Engineer: The target is a DUF971 domain-containing protein from Burkholderiales, possibly a single domain of it. Its sequence is MSATTAWPLDVTLHAASGRLDVLWSDGLLGHLGGAQLRAACKCAACENGRRTGRPPVAAADAAVTQLRPVGDMGLQLIFNDGHDRGIYPWAYLHELSAP

The starting antibody Fv, numbered sequentially along each chain, is VH: QVQLVQSGAEVKKPGSSVKVSCKASGGTSNNYELGWVRQAPGQGLEWVGSVIMGSGSANYARKFQGRVTITADKSSNIAYMELTSLRFEDTAVYYCARYGLLPKSEDTTSYRLAMDVWGQGTTVTVSS VL: QSALTQPPSASGSPGQSVTISCTGTYNDLGKYLGVSWYQQHAGKVPKLMIFEDSQRMSGVPDRFSGSKSGNTASLTVSGLQAEDEADYYCSSIPRSTGKEVFGGGTKLTVL

Structure prediction before any mutation:
């Protein structure tokens, strides 16, 4: 995981689309889709699935329904499929925000 | 619960340098953003710069660019602000402050950054 | 020249309401995140009272309120009390640079 080079200024969950927008301190505006984020989950179960040939499969309509800060480390994201075990460090969210 | 404790007062001569430290305790992470703000006697608050503790990436106000260096020691959870070529007008209290990510609404669907925890301040006096 | 302009002073009698303004100096407040307000009593460290224009920090009485309209953010202190006598600073962060800016401050006097 890359060292954090920018910090979140503003974080918004768009409830209708389940999309996450993050404005970063380096001026980057990240538009993170639900399917993208679901496929990118690195929780123990998702990582085990990748190791055993069953990687996480994001439905086309995957959406973030809730977000919860985890101290200063990053966000817990909760999805419309009930998946809630993923912690996304800020450095990882910034990496995902890059084109 | 996060507490910021700064180094003690400094008296410096014009042309010299000062390095102020800020140690954070009581937090759950060593990966956060820390800001530096100064206040000259009888004057307002002035943003000097900030640093991301995890990477050491710093951002500086234009006024201080070239004279200030803000660094971070992630392992000790200490940040430093060094100001060089000191002038009489650099006499001020120097504060560090932690940037927290605060909820913008009760439904907690959005958050924004703000300085929610402040250090006690370090008085720097530039005197001949 | 600060990008945020405040009146240097304001005053009111106990029980009255006082409003302190914070105006984008270059008519550009819309390029900033929502405005934060800090209270600083003499000899004390600043305390965050309000952020994102109107969101009160925990423990801040509801007689402190914030708003924004167009290029001006406002802090209103209703039911003015002697302990409200302090300096008040607005601040914000331009979306493009991440470099926070403070207004020049307003000294609030309770008569």
């Amino acid at each position: 995981m890359s060292a954090t080079t920018a910090w979140p200024l503003d974080v918004t969950l768009h409830a209708a689309s389940g999309r996450l927008d993050v404005l970063w301190s380096d001026g980057l505006l990240g538009h993170l889709g639900g399917a993208q984020l679901r496929a990118a989950c690195k929780c123990a179960a998702c990582e085990n699935g990748r190791r055993t040939g069953r990687p996480p499969v994001a439905a086309a309509d995957a959406a973030v329904t809730q977000l919860r800060p985890v101290g200063d480390m990053g966000l817990q994201l909760i999805f419309n499929d009930g998946h809630d075990r993923g912690i996304y460090p800020w450095a990882y969210l910034h990496e995902l925000s890059a084109p | 619960q996060v507490q910021l404790v700064q180094s003690g007062a400094e008296v410096k001569k014009p042309g010299s340098s000062v390095k102020v430290s800020c140690k954070a305790s009581g937090g759950t992470s060593n990966n956060y953003e820390l800001g530096w703000v100064r206040q000259a006697p009888g004057q307002g608050l002035e943003w000097v710069g900030s640093v991301i503790m995890g990477s050491g990436s710093a951002n500086y106000a234009r006024k201080f660019q070239g004279r200030v260096t803000i660094t971070a020691d992630k392992s000790s959870n200490i940040a430093y602000m060094e100001l060089t070529s000191l002038r009489f007008e650099d006499t001020a209290v120097y504060y560090c402050a932690r940037y927290g990510l605060l909820p913008k609404s009760e439904d907690t669907t959005s958050y924004r950054l703000a300085m929610d925890v402040w250090g006690q301040g370090t008085t720097v006096t530039v005197s001949s | 020249q600060s990008a945020l302009t405040q009146p240097p002073s304001a005053s009111g009698s106990p029980g009255q309401s006082v409003t302190i303004s914070c105006t984008g100096t270059y008519n550009d407040l819309g390029k900033y995140l929502g405005v934060s307000w800090y209270q600083q009593h003499a000899g004390k460290v600043p305390k965050l009272m309000i952020f994102e224009d109107s969101q009160r920090m925990s423990g801040v009485p509801d007689r402190f309120s914030g708003s924004k309209s167009g290029n001006t953010a406002s802090l209103t202190v209703s039911g003015l009390q002697a302990e409200d006598e302090a300096d008040y600073y607005c601040s914000s962060i331009p979306r493009s640079t991440g470099k926070e800016v403070f207004g020049g401050g307003t000294k609030l006097t309770v008569l």

Where does it sit?

Analyst: Along the target's N-terminal loop and the following strand, from Ala3 to Leu13, reaching also Leu23, Leu67, Pro69, Asp72 and Trp90. Heavy-chain CDR-H3 pairs with that strand through backbone hydrogen bonds. All structures and binding effects here are computed, and none has been tested experimentally.

Engineer: The first step takes heavy-chain Leu113 to Val and light-chain Lys99 to Arg. What happens?

Analyst: Leu113, in CDR-H3, touches target Trp7 and Leu9 and bonds to the Leu9 backbone; Lys99 has no lasting contact. The pair is favored by the calculation and becomes the best design so far. Val113 keeps both Leu9 interactions, heavy-chain Tyr32 takes up contact with Trp7, and Arg99 stays clear of the target. Valine may suit the strand pairing, but neither substitution is isolated.

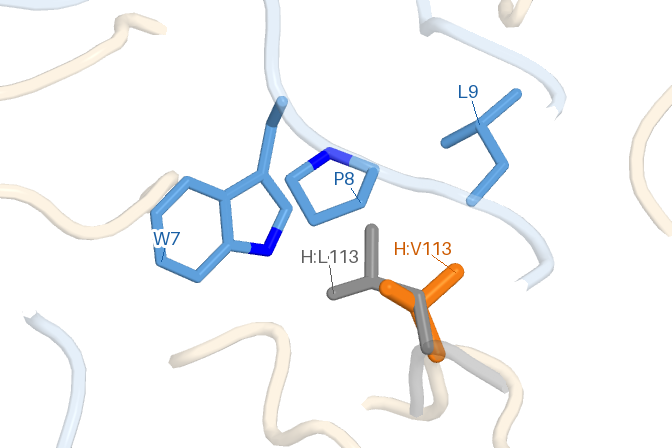
Heavy-chain Leu113 to Val beside target Trp7 and Leu9, with the old side chain gray, the new one orange and the target blue. The close-ups each come from a single predicted structure, whose polar contacts are dashed; only those that persist from model to model count as bonds in the text.

Engineer: What about heavy-chain Thr109 to Asp?

Analyst: Thr109 pairs backbones with target Leu13. The score is essentially unchanged, so Thr stays. Asp109 lies against Leu13 and Gln66 without that bond, but heavy-chain Ser110 and Lys104 gain hydrogen bonds to Leu13 and Thr12, perhaps compensating.

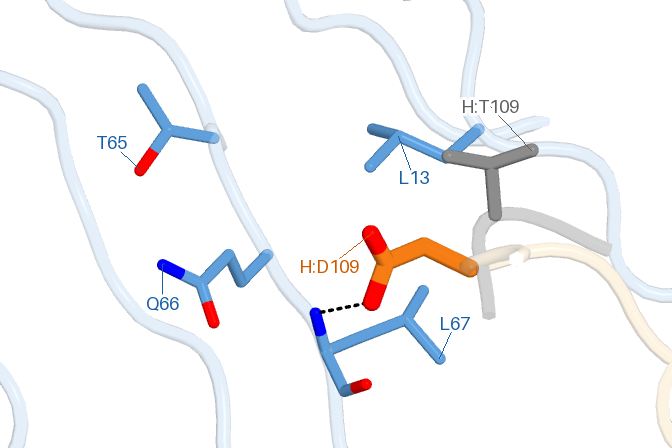
Heavy-chain Thr109 to Asp, with target Leu13 and Gln66.

Engineer: And light-chain Leu33 to Gly?

Analyst: This CDR-L1 leucine rests against target Leu9. The substitution is expected to reduce affinity. Glycine makes no stable contact, and new contacts elsewhere apparently cannot replace the lost hydrophobic cover.

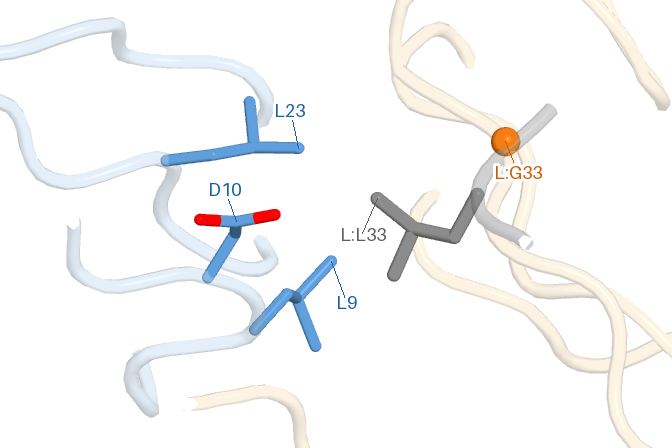
Light-chain Leu33 to Gly, with target Leu9, Asp10 and Leu23.

Engineer: Suppose light-chain Ile93 goes to Val and Gly98 to Trp.

Analyst: Both CDR-L3 residues graze target Leu9, and Gly98 also Ser25. Together they are predicted to be severely damaging. Val93 loses contact, Trp98 meets Leu23 and Gly27, and light-chain Arg95 leaves Leu23. The bulky ring may disturb the loop, though either substitution could be responsible.

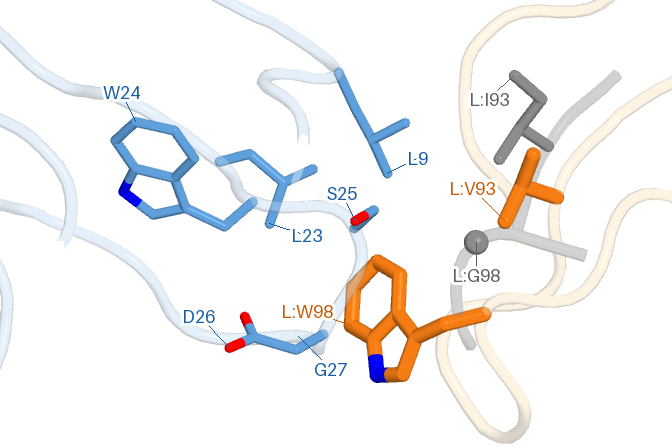
Light-chain Ile93 to Val and Gly98 to Trp, near target Leu9, Leu23 and Gly27.

Engineer: How does heavy-chain Lys104 to Arg fare?

Analyst: Lys104 forms a salt bridge with target Asp10. Arginine is inferior by the score. It makes no lasting contact, and heavy-chain Arg112 takes over the bridge. Geometry seems to matter here as well as charge.

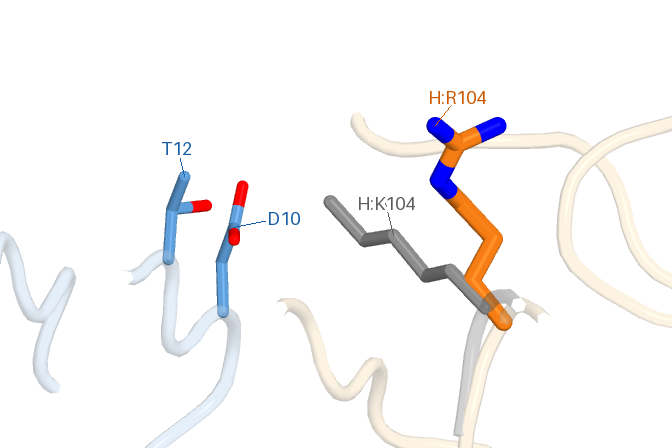
Heavy-chain Lys104 to Arg, with target Asp10 and Thr12.

Engineer: Next, heavy-chain Tyr32 to His with Arg112 to Lys?

Analyst: Tyr32, in CDR-H1, contacts target Trp7 and Asp72, while Arg112 lies against Asp10. The calculation strongly disfavors the pair. His32 keeps both partners and adds a hydrogen bond to Asp72; Lys112 only brushes Leu9 and Asp10. These contacts do not explain so large a drop.

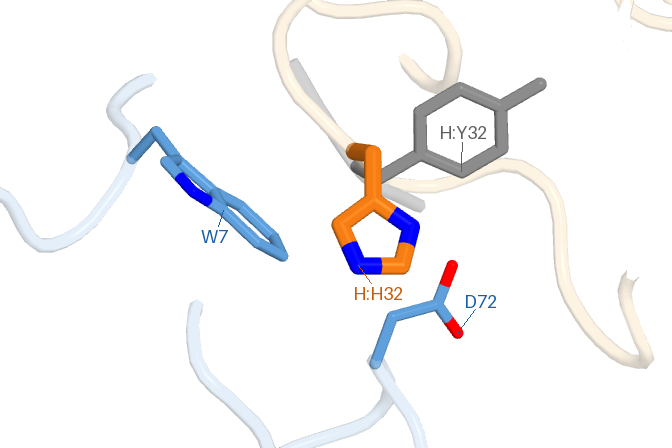
Heavy-chain Tyr32 to His, with target Trp7 and Asp72.

Engineer: What of heavy-chain Ser29 to Tyr with Thr109 to Trp?

Analyst: Ser29 skims target Asp72 and Met73, and Thr109 bonds to the Leu13 backbone. This design is far inferior by the score. It yields no reliable placement, so its contacts are unknown. Tryptophan might crowd the end of the paired strand, but that is conjecture.

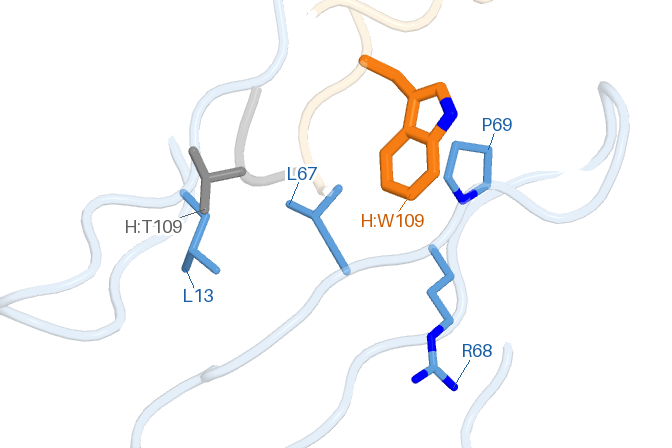
Heavy-chain Thr109 to Trp, overlaid on the earlier design's pose, near target Leu13, Leu67 and Pro69.

Engineer: And heavy-chain Leu101 to Met with Tyr111 to Gly?

Analyst: Leu101 touches target Trp90. Tyr111 pairs backbones with Val11 and covers Leu67 and Pro69. A large reduction in affinity is expected, and the modeled binding position is uncertain. Glycine removes the ring and may loosen the strand, though methionine's share cannot be separated.

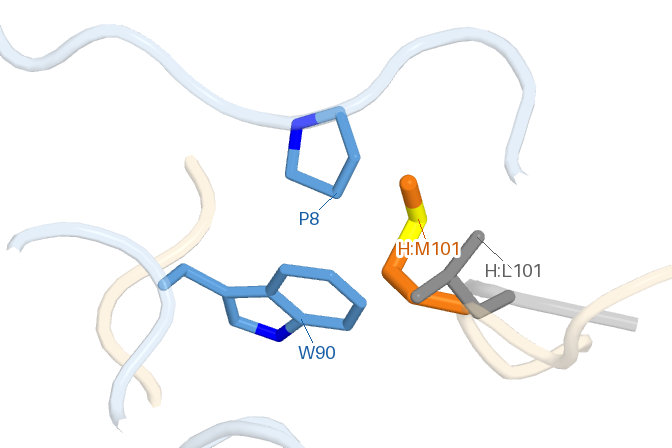
Heavy-chain Leu101 to Met, with target Pro8 and Trp90.

Engineer: What if heavy-chain Val113 becomes Asn?

Analyst: Val113 holds target Leu9 through packing and a backbone bond. Asparagine is disfavored by the calculation. Both interactions persist, so the cost probably comes from placing a polar amide against a hydrophobic neighbor.

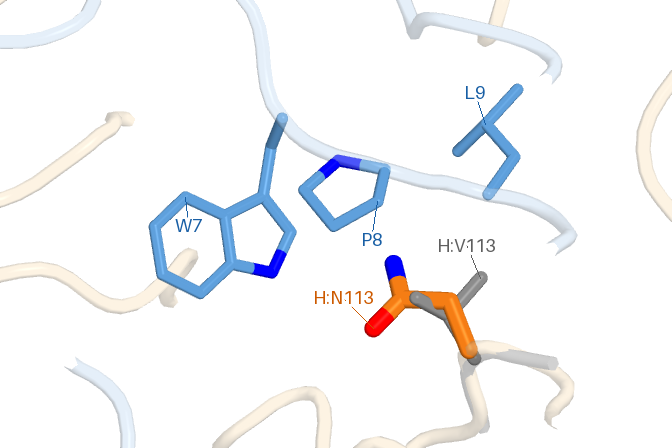
Heavy-chain Val113 to Asn, with target Trp7, Pro8 and Leu9.

Engineer: Light-chain Arg95 to Tyr?

Analyst: Arg95 reaches from CDR-L3 to target Leu23. The substitution is predicted to be damaging. Tyrosine touches the same leucine, and the contacts offer no clear reason.

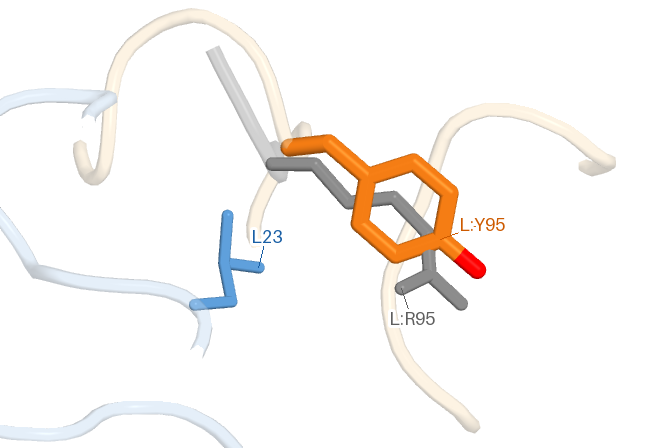
Light-chain Arg95 to Tyr, beside target Leu23.

Engineer: How about heavy-chain Tyr32 to His with Ile52 to Phe?

Analyst: Tyr32 touches target Trp7 and Asp72; Ile52, in CDR-H2, lines Thr4 through Trp7. The pair is heavily disfavored by the calculation. His32 retains its partners, but Phe52 meets only Trp7 and Ser25, while heavy-chain Ser55 loses its bond to Thr4 and Ser57 leaves Thr5. The ring may displace the target's loop. However, His32 appears in both sharply inferior pairs that alter Tyr32, so it is also suspect.

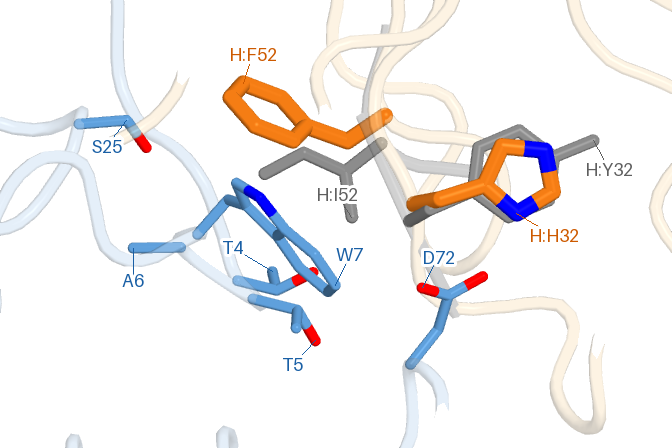
Heavy-chain Ile52 to Phe and Tyr32 to His, with target Thr4 through Trp7, Ser25 and Asp72.

Engineer: Consider heavy-chain Ser55 to Leu.

Analyst: This CDR-H2 serine hydrogen-bonds to the backbone of target Thr4 and touches Thr5. Leucine is expected to reduce affinity. It keeps Thr5 but loses the bond, and heavy-chain Ile52 and Ser57 both leave Thr5. The small hydroxyl probably helps seat this loop.

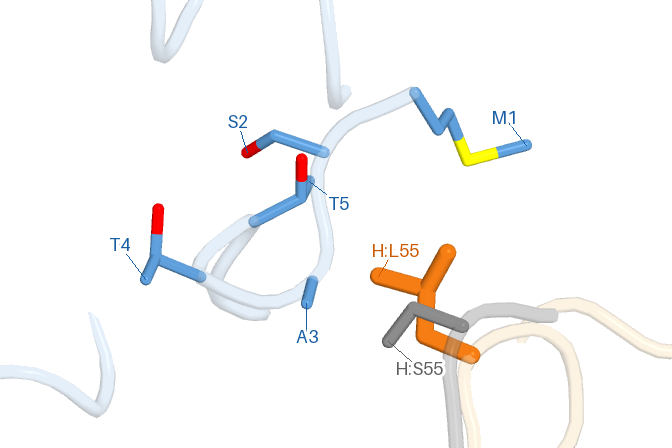
Heavy-chain Ser55 to Leu, with target Ala3, Thr4 and Thr5.

Engineer: And heavy-chain Ser55 to Asp?

Analyst: Against the same serine, with its Thr4 bond and Thr5 contact, aspartate is far inferior by the score. It too touches Thr5 without the bond, and heavy-chain Tyr32 loses target Asp72. Unlike serine, a carboxylate cannot donate a hydrogen bond, and shielding its charge may add a penalty.

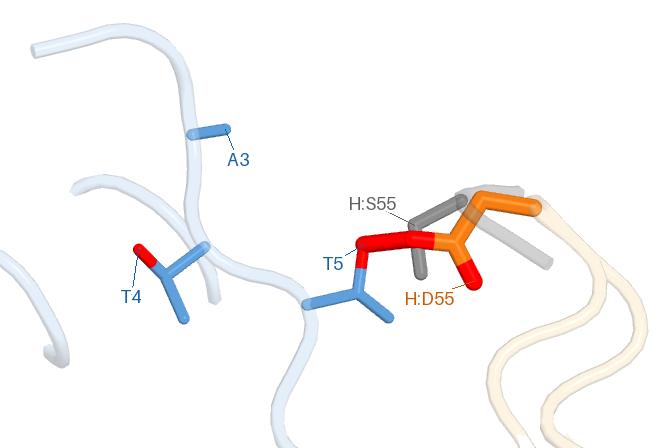
Heavy-chain Ser55 to Asp, with target Ala3, Thr4 and Thr5.

Engineer: What about heavy-chain Ser29 to Tyr with Arg112 to Val?

Analyst: Ser29 grazes target Asp72 and Met73, and Arg112 contacts Asp10. The pair is predicted to be tolerated, without gain, and is not kept. Tyr29 meets Met73 and bonds to Asp72 through its backbone, while Val112 just brushes Leu9 and Asp10. Gains and losses may cancel. Since Tyr29 is accommodated here, Trp109 looks the likelier cause of their earlier joint drop.

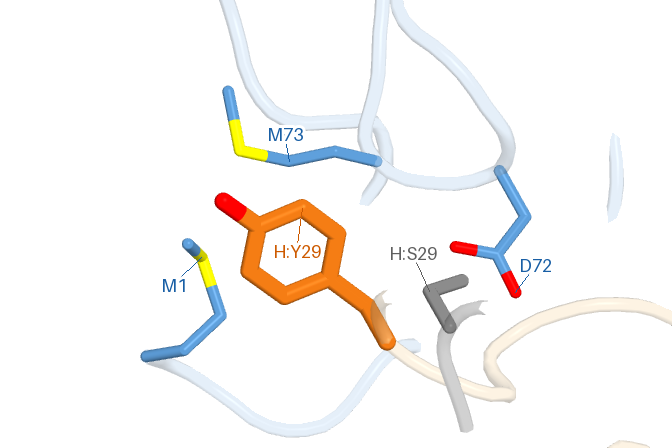
Heavy-chain Ser29 to Tyr, with target Asp72 and Met73.

Engineer: Heavy-chain Thr108 to Ser?

Analyst: Thr108, in CDR-H3, has only marginal contact with target Leu67. The calculation shows no real preference, so Thr remains. Serine's contact is equally faint, suggesting the methyl group contributes little.

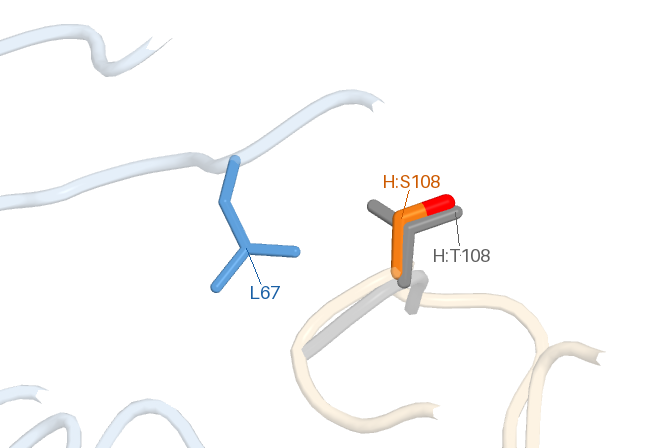
Heavy-chain Thr108 to Ser, near target Leu67.

Engineer: How does heavy-chain Glu33 to Leu fare?

Analyst: Glu33, in CDR-H1, lies against target Trp7. The substitution is expected to enhance affinity and joins the best design so far. Leucine keeps that contact and heavy-chain Asn31 regains it, although Tyr32 leaves Trp7 and Asp72. A nonpolar side chain probably suits the indole ring better than a carboxylate, which gives up hydration there.

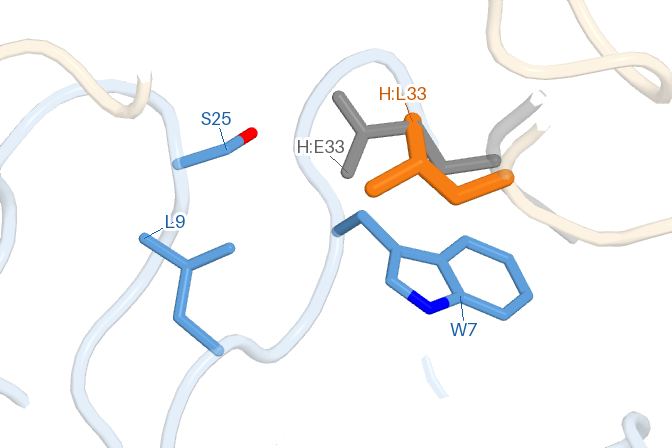
Heavy-chain Glu33 to Leu, with target Trp7, Leu9 and Ser25.

Engineer: And heavy-chain Arg112 to Ser?

Analyst: Arg112 rests against target Asp10. The score is about level, and Arg is retained. Serine hydrogen-bonds to the Leu9 backbone, while heavy-chain Ser110 loses Thr12. Together with the valine result, this suggests the positive charge here is dispensable.

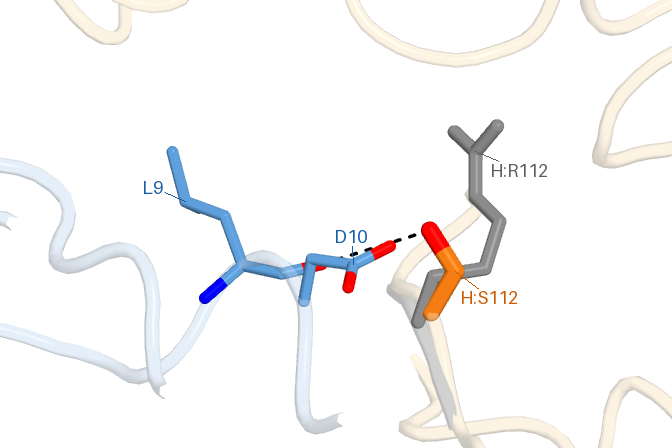
Heavy-chain Arg112 to Ser, with target Leu9 and Asp10.

Engineer: Which design is best overall?

Analyst: The one with heavy-chain Glu33 to Leu and Leu113 to Val, plus light-chain Lys99 to Arg. It is far superior to the start by the score, and its interface is modeled with confidence. Its sequence is VH: QVQLVQSGAEVKKPGSSVKVSCKASGGTSNNYLLGWVRQAPGQGLEWVGSVIMGSGSANYARKFQGRVTITADKSSNIAYMELTSLRFEDTAVYYCARYGLLPKSEDTTSYRVAMDVWGQGTTVTVSS VL: QSALTQPPSASGSPGQSVTISCTGTYNDLGKYLGVSWYQQHAGKVPKLMIFEDSQRMSGVPDRFSGSKSGNTASLTVSGLQAEDEADYYCSSIPRSTGREVFGGGTKLTVL

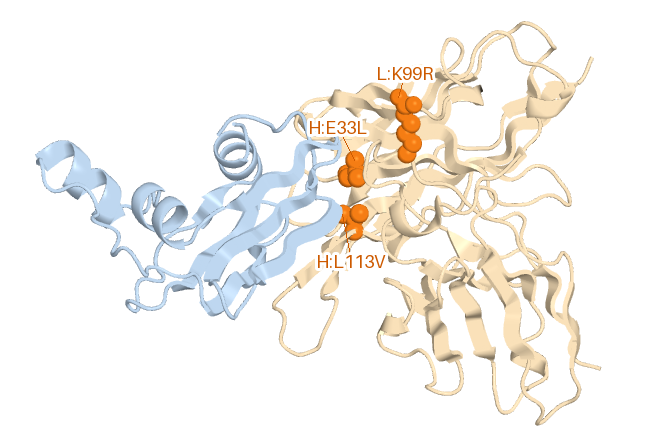
The final complex, with the target pale blue, the binder pale orange and side chains differing from the start as orange spheres.

Engineer: So what does this target want from a binder?

Analyst: The predictions favor a CDR-H3 paired with the backbone of target Leu9, Val11 and Leu13, with nonpolar side chains alongside: heavy-chain Val113 and light-chain Leu33 at Leu9, and heavy-chain Leu33 at Trp7. They prefer heavy-chain Lys104 for target Asp10, a small hydroxyl at heavy-chain 55 for the Thr4 backbone, and light-chain Arg95 by Leu23. Heavy-chain Tyr32, Ile52, Leu101 and Tyr111 look worth keeping, though they change only in pairs. Heavy-chain 108 and 112 appear more flexible.

The predictions argue against polar side chains or lost packing at target Leu9 and against leucine or an acid at heavy-chain 55. Less certainly, they also disfavor large rings at heavy-chain 52 and 109 or light-chain 98.